# Designing a nanobody against a Bartonella bovis phage related protein

Target sequence: MSNVIPWIRFYLDDWASGTGGMTPEQRGIYIMLLICMYDKKSPVKEDFKTLARVCNCTEKKLATVVDYLIKNDKLVQTNEGLWNLRVEEELKEAAFIQEQEENYGN

Starting nanobody, numbered sequentially: QVQLVESGGGLVQPGGSLRLSCAASGFTSSPDLMGWYRQAPGKQRELVARFLRSGLTYYADSVKGRFTISGDNAKNTVYLQMNSLKPEDTAVYYCNAQVYDKFGFSPTGNYWGQGTQVTVSS

Co-folded model of the target and the binder:
Amino acid sequence: MSNVIPWIRFYLDDWASGTGGMTPEQRGIYIMLLICMYDKKSPVKEDFKTLARVCNCTEKKLATVVDYLIKNDKLVQTNEGLWNLRVEEELKEAAFIQEQEENYGN
Amino acid sequence: QVQLVESGGGLVQPGGSLRLSCAASGFTSSPDLMGWYRQAPGKQRELVARFLRSGLTYYADSVKGRFTISGDNAKNTVYLQMNSLKPEDTAVYYCNAQVYDKFGFSPTGNYWGQGTQVTVSS
């Protein structure tokens, strides 16, 4: 069974306000890290070599941006890796919707 | 209205143990995460440990293996068991709680306790 979510809800005002203080590079790295979390459906390990390749940036740049994101409460560190509570909530909602469709035959 | 009440700080010898507690009240729903920060004189406040409502935890490298965070979501309470204490653990320990908007990318509420002193000295 695939764990990949092919699409997510995107709340325009929430994104704009939540990233309003970010540079385009910070926003680009941020969204790619969130996508990694959605793909894995769990926290993403702080493997900057792998993540820098995914984010198409240097490891040094990634480390700087991740530090910024953590200090500004855009990401939460866990023992399992980098996480985001919005991602967690969206994954719960997606699972609930899928269960309803399977049970009621939409 | 929102209150975070820390307890359990004190004076202890190196190698000793302390257990901190933080009870949260006044929230309309449980905080999404709670944790402990500490600040030594002349230093920046640093994250020590975090407990997410999901049960996920985090520890700073300096305390891994010595400190254990746990939580009781029903009581909105978090505990920090501090073992093998060292003089460098001396600091004011602050409880923190964060609340997220269901659809927000950042916390909408960020609350701090008054702090409890931990002193590790001969």

All structures and binding effects described here are computed, not measured.

## The CDR3 tip and its neighbors

Design 1: what does S54→H/F103→H do? Binder S54 grazes target E88, while F103 rests on target Y11 and hydrogen-bonds through its backbone to R86.

Result: It underperforms the starting design in silico. H54 meets E88 and H103 keeps Y11, but the lost R86 bond may outweigh this.

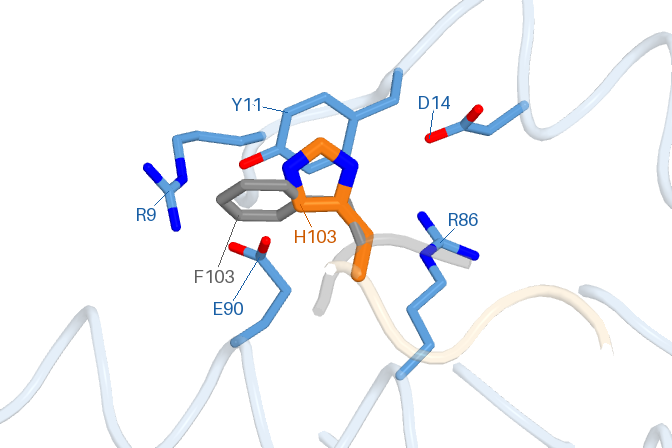
F103→H near Y11 and R86, with the old side chain gray, the new one orange and target residues blue. These views use one predicted model apiece and draw its polar contacts as dashes; the text goes by what most predictions agree on, which may be fewer bonds.

Design 2: how does F103→W/G104→I fare? Both sit by target R86, which G104 only brushes.

Result: The modelled interaction gets weaker. W103 retains Y11 but loses the R86 bond, and I104 adds little contact, perhaps just crowding the loop.

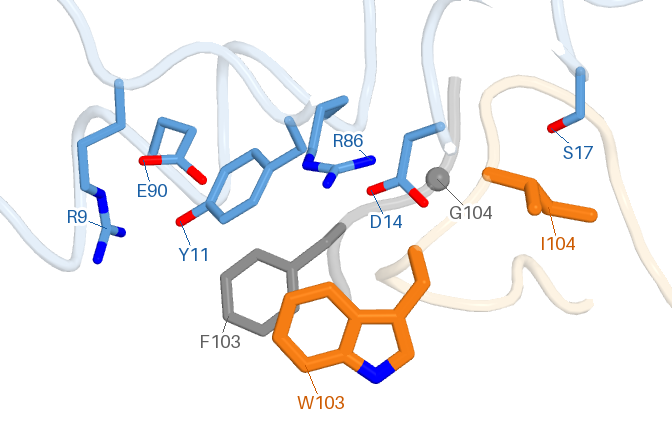
F103→W/G104→I near Y11, D14 and R86.

Design 3: what about K102→R/F103→G? K102 lies against target E89, and F103 covers Y11.

Result: This outperforms the start in silico and becomes the current lead. R102 takes over Y11, and both new residues make backbone hydrogen bonds to target D14. Glycine's flexibility probably permits this arrangement.

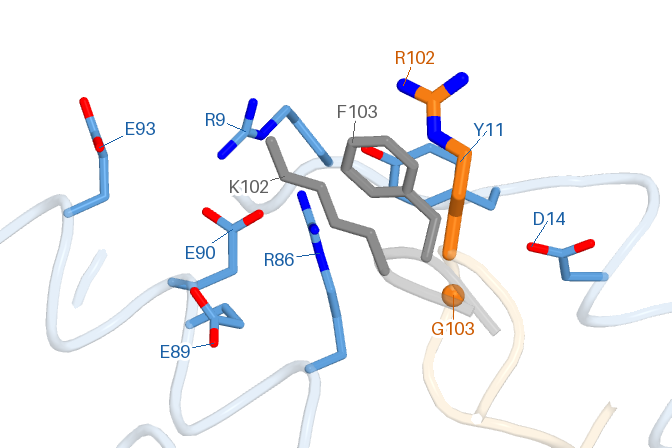
K102→R/F103→G near Y11, D14 and E89.

## CDR2 and CDR3 around the target's strands

Design 4: what follows from R50→I/D101→H? R50 touches target V76, and D101 sits against the like-charged target D14.

Result: The modelled interface deteriorates sharply. No reliable pose emerges, so the cause is unclear.

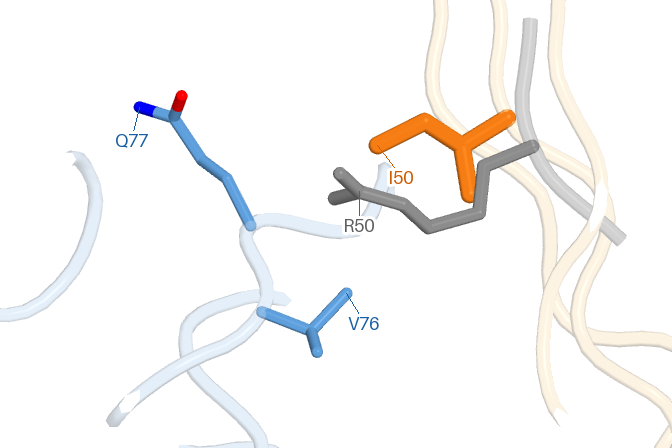
R50→I near V76 and Q77.

Design 5: how does Y58→W/G103→L compare? Y58 lies across target Q77 and T78, and G103 bonds to D14.

Result: A much weaker binder is expected. W58 keeps both partners, while L103 touches Y11 and D14 without the backbone bond, suggesting a disturbed loop.

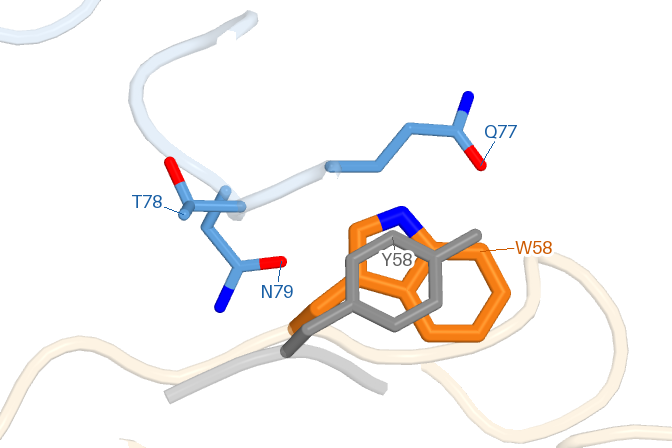
Y58→W near Q77, T78 and N79.

Design 6: what does L56→Y/P107→V bring? L56 touches target W83, and P107 touches target D73.

Result: The modelled interface improves, making this the current lead. Y56 spreads over target P43, T78, E80 and W83, V107 stays on D73, and binder R102 gains a backbone bond to target R86. Broader ring coverage or a loop freed from proline could be responsible.

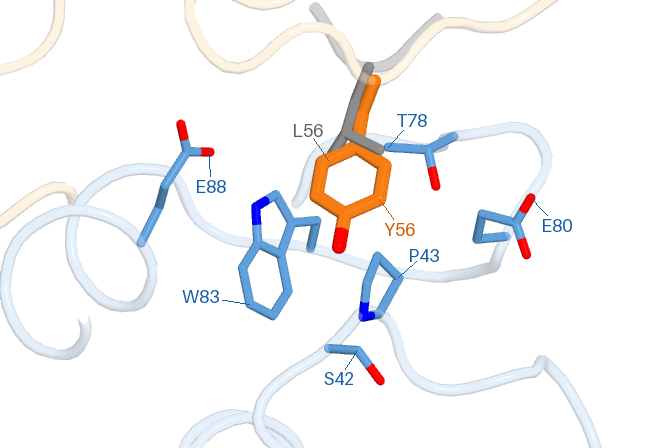
L56→Y near P43, T78, E80 and W83.

## The aromatic pocket and the V76 patch

Design 7: what happens with Y56→E/F105→L? Y56 covers the W83 patch, while F105 nestles among target F10, D14, W15 and Y30.

Result: It underperforms badly in silico, with no dependable pose. Losing either ring could matter, as could placing an acid near target E80.

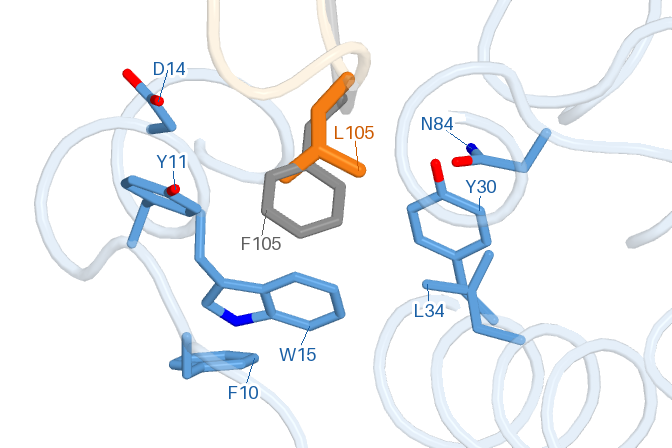
F105→L near F10, W15 and Y30.

Design 8: how about L33→I/Q98→K? L33 rests on target V76, and Q98 skims D73.

Result: The modelled interaction is essentially unchanged, so the current lead stays. I33 keeps V76, and K98 forms a salt bridge with D73. Exposed charge pairs often gain little because water competes for them.

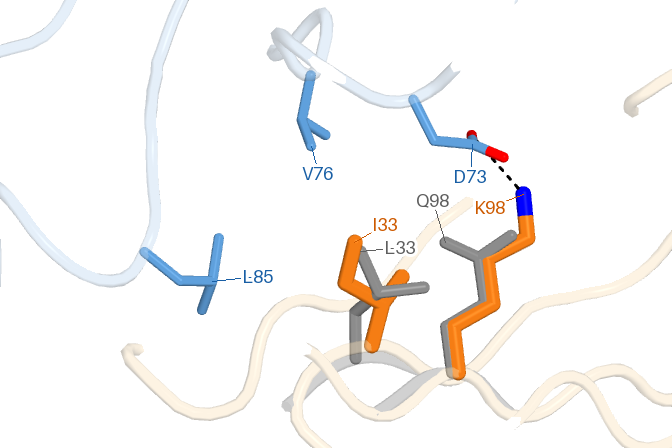
L33→I/Q98→K near D73, V76 and L85.

Design 9: where does L52→I/G103→Y lead? L52 spans target V76 and L85, and G103 bonds to D14.

Result: The modelled interaction gets far weaker. I52 loses L85. Y103 touches Y11, D14 and R86, but binder residues 102 and 103 both lose their D14 bonds, as though the ring displaces the loop.

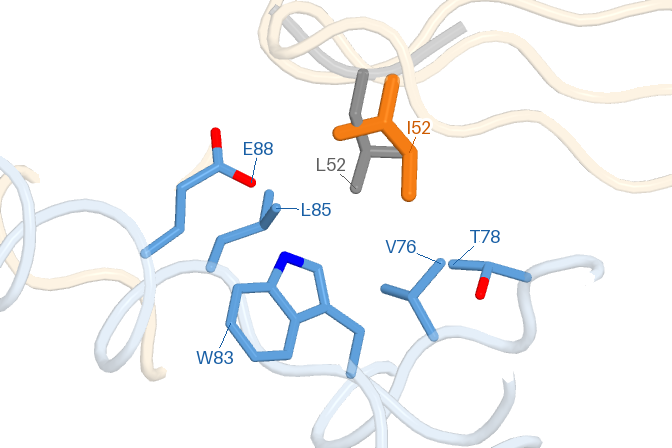
L52→I near V76 and L85.

Design 10: and L52→I/Y56→L? L52 contacts the same hydrophobic pair, and Y56 covers the W83 patch.

Result: It matches the current lead in silico and is not kept. I52 again loses L85, and L56 reaches only T78 and W83. This tolerance implicates G103→Y in design 9 and suggests Y56 alone may not explain design 6.

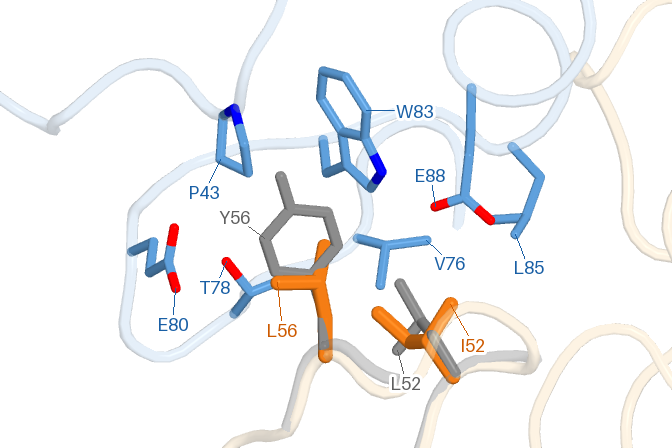
L52→I/Y56→L near V76, T78, W83 and L85.

Design 11: what comes of Y58→R/G104→Y? Y58 lies on target Q77 and T78, and G104's backbone bonds to target N84.

Result: The modelled interface deteriorates greatly. R58 keeps both partners, but Y104 trades the N84 bond for contact with L85 and R86, and binder R102 loses its D14 bond. Bulk may distort this turn.

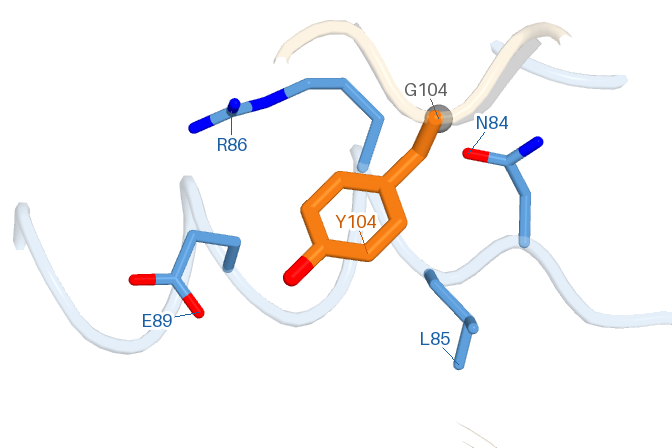
G104→Y near N84, L85 and R86.

Design 12: what does D32→Y/F105→M change? D32 touches target L85, and F105 occupies the aromatic pocket.

Result: This is expected to be a weaker binder. Y32 hardly reaches L85, and M105 keeps W15 and Y30 but loses F10. A flexible chain may fill the pocket less well than a ring.

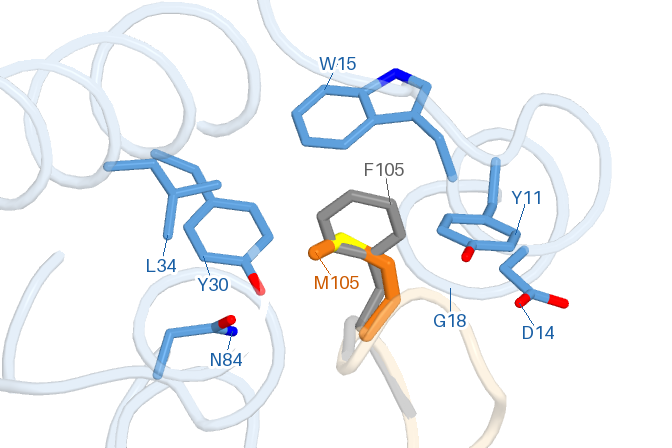
F105→M near D14, W15 and Y30.

## The rim and the hydrogen-bond network

Design 13: how does R53→S/N110→D perform? R53 forms a salt bridge with target E89, while N110 has no lasting contact.

Result: The modelled interaction gets stronger, and this becomes the current lead. Neither new residue contacts the target steadily, so direct contacts do not explain the gain.

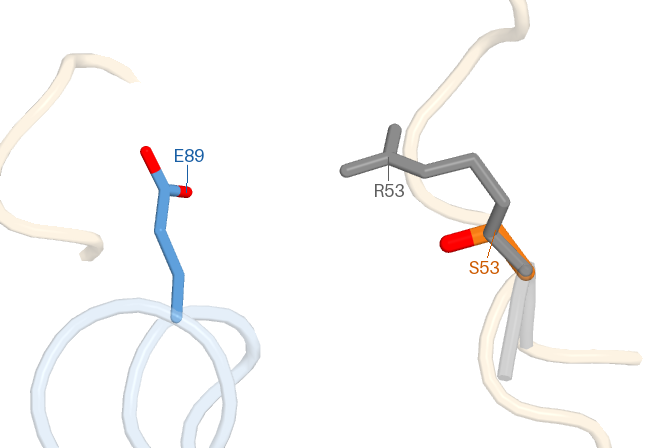
R53→S near E89.

Design 14: what about L52→N/Y56→N? These residues cover target V76, L85 and the W83 patch.

Result: It underperforms in silico. N52 hydrogen-bonds to target E88 and N56 to W83, but they give up V76, P43 and E80, and binder T57 loses bonds to target N79. Small polar groups seem a poor substitute for nonpolar coverage.

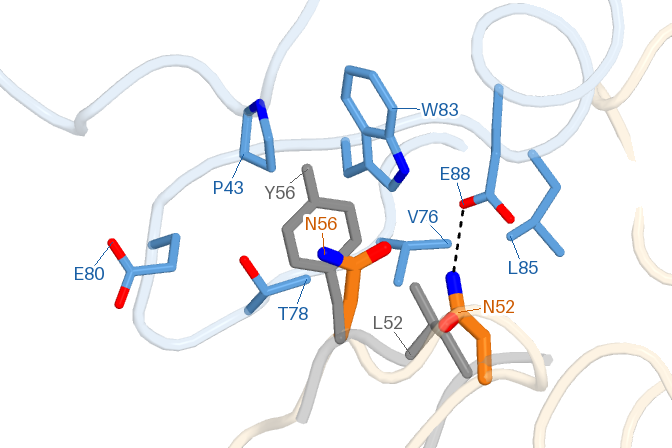
L52→N/Y56→N near V76, W83 and E88.

Design 15: what follows D101→R/G103→N? D101 sits beside target D14 and bonds through its backbone to R86, while G103 bonds to D14.

Result: A far weaker binder is predicted. Despite its complementary charge, R101 finds no steady partner, and N103 bonds to R86 instead of D14. Loop shape may matter more than charge matching here.

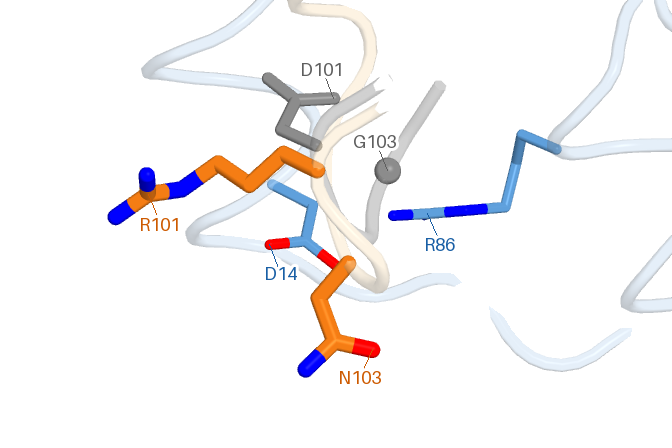
D101→R/G103→N near D14 and R86, with the old binder laid onto the new pose.

Design 16: how does L33→I/G103→Y turn out? L33 touches target V76, and G103 holds its D14 bond.

Result: The modelled interaction weakens sharply. I33 adds L85, but Y103 shifts its backbone bond to R86, and binder D32 and Y100 lose their links to that residue. Since design 8 tolerates I33, replacing glycine is the likelier cause.

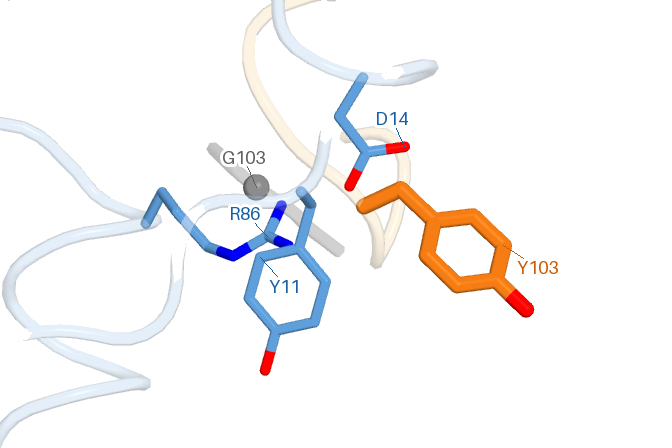
G103→Y near Y11, D14 and R86.

Design 17: what does D32→S/Y58→E do? D32 touches target L85 and pairs with R86, while Y58 covers Q77 and T78 and hydrogen-bonds to Q77.

Result: It underperforms by a wide margin in silico. S32 cannot form the salt bridge, E58 loses T78 and the Q77 bond, and binder T57 loses bonds to N79. Either edit could be responsible.

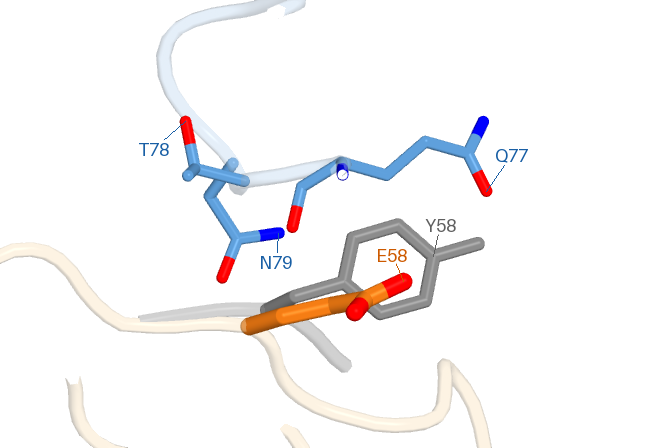
Y58→E near Q77, T78 and N79.

Design 18: what happens with T57→I/G104→D? T57 bonds to target N79 through backbone and side chain, and G104 bonds to N84.

Result: The modelled interface deteriorates severely. I57, lacking a hydroxyl, keeps only the backbone bonds. D104 loses N84 and lies near the acidic target D14. Both changes plausibly hurt.

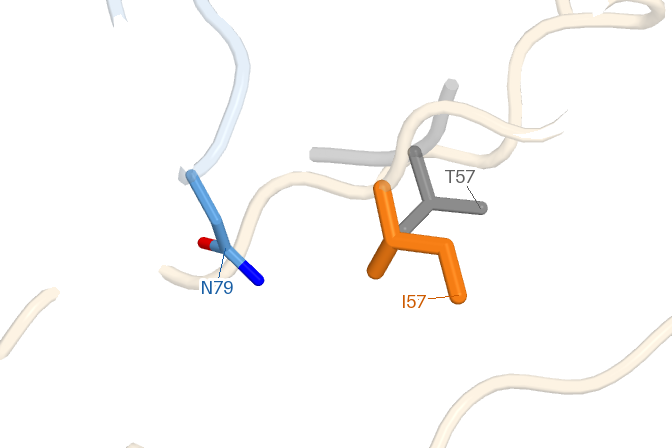
T57→I near N79.

## What the predictions favor

Design 13 is the overall best, carrying R53→S/L56→Y/K102→R/F103→G/P107→V/N110→D. It is expected to be a much stronger binder than the start, and its interface is predicted with confidence.

Final sequence: QVQLVESGGGLVQPGGSLRLSCAASGFTSSPDLMGWYRQAPGKQRELVARFLSSGYTYYADSVKGRFTISGDNAKNTVYLQMNSLKPEDTAVYYCNAQVYDRGGFSVTGDYWGQGTQVTVSS

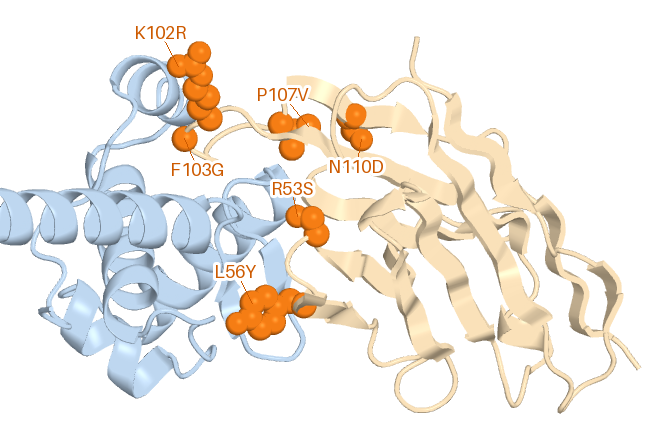
The final complex, with the target pale blue, the binder pale orange and side chains that differ from the start as orange spheres.

Because edits come in pairs, single-position preferences remain inferences. In CDR3, the predictions favor glycines at 103 and 104, whose backbones bond to target D14 and N84, and an aromatic F105 among target F10, W15, Y30 and L34. Binder R102 covers Y11, and the backbone from 100 to 102 engages R86, which also pairs with the binder's acidic D32.

Along the target's strands, they favor aliphatic residues at binder positions 33 and 52 over V76 and L85, and tyrosine or leucine at 56 over W83. Binder T57 supplies a hydroxyl for target N79, and Y58 a ring and hydrogen bond for Q77.

The predictions argue against adding side chains at 103 or 104, removing the ring at 105, making 52 and 56 small and polar, or replacing Y58, D101 or R50. Salt bridges at the rim are no guarantee of a better modelled interface, and preserving the CDR3 backbone bonds appears more useful.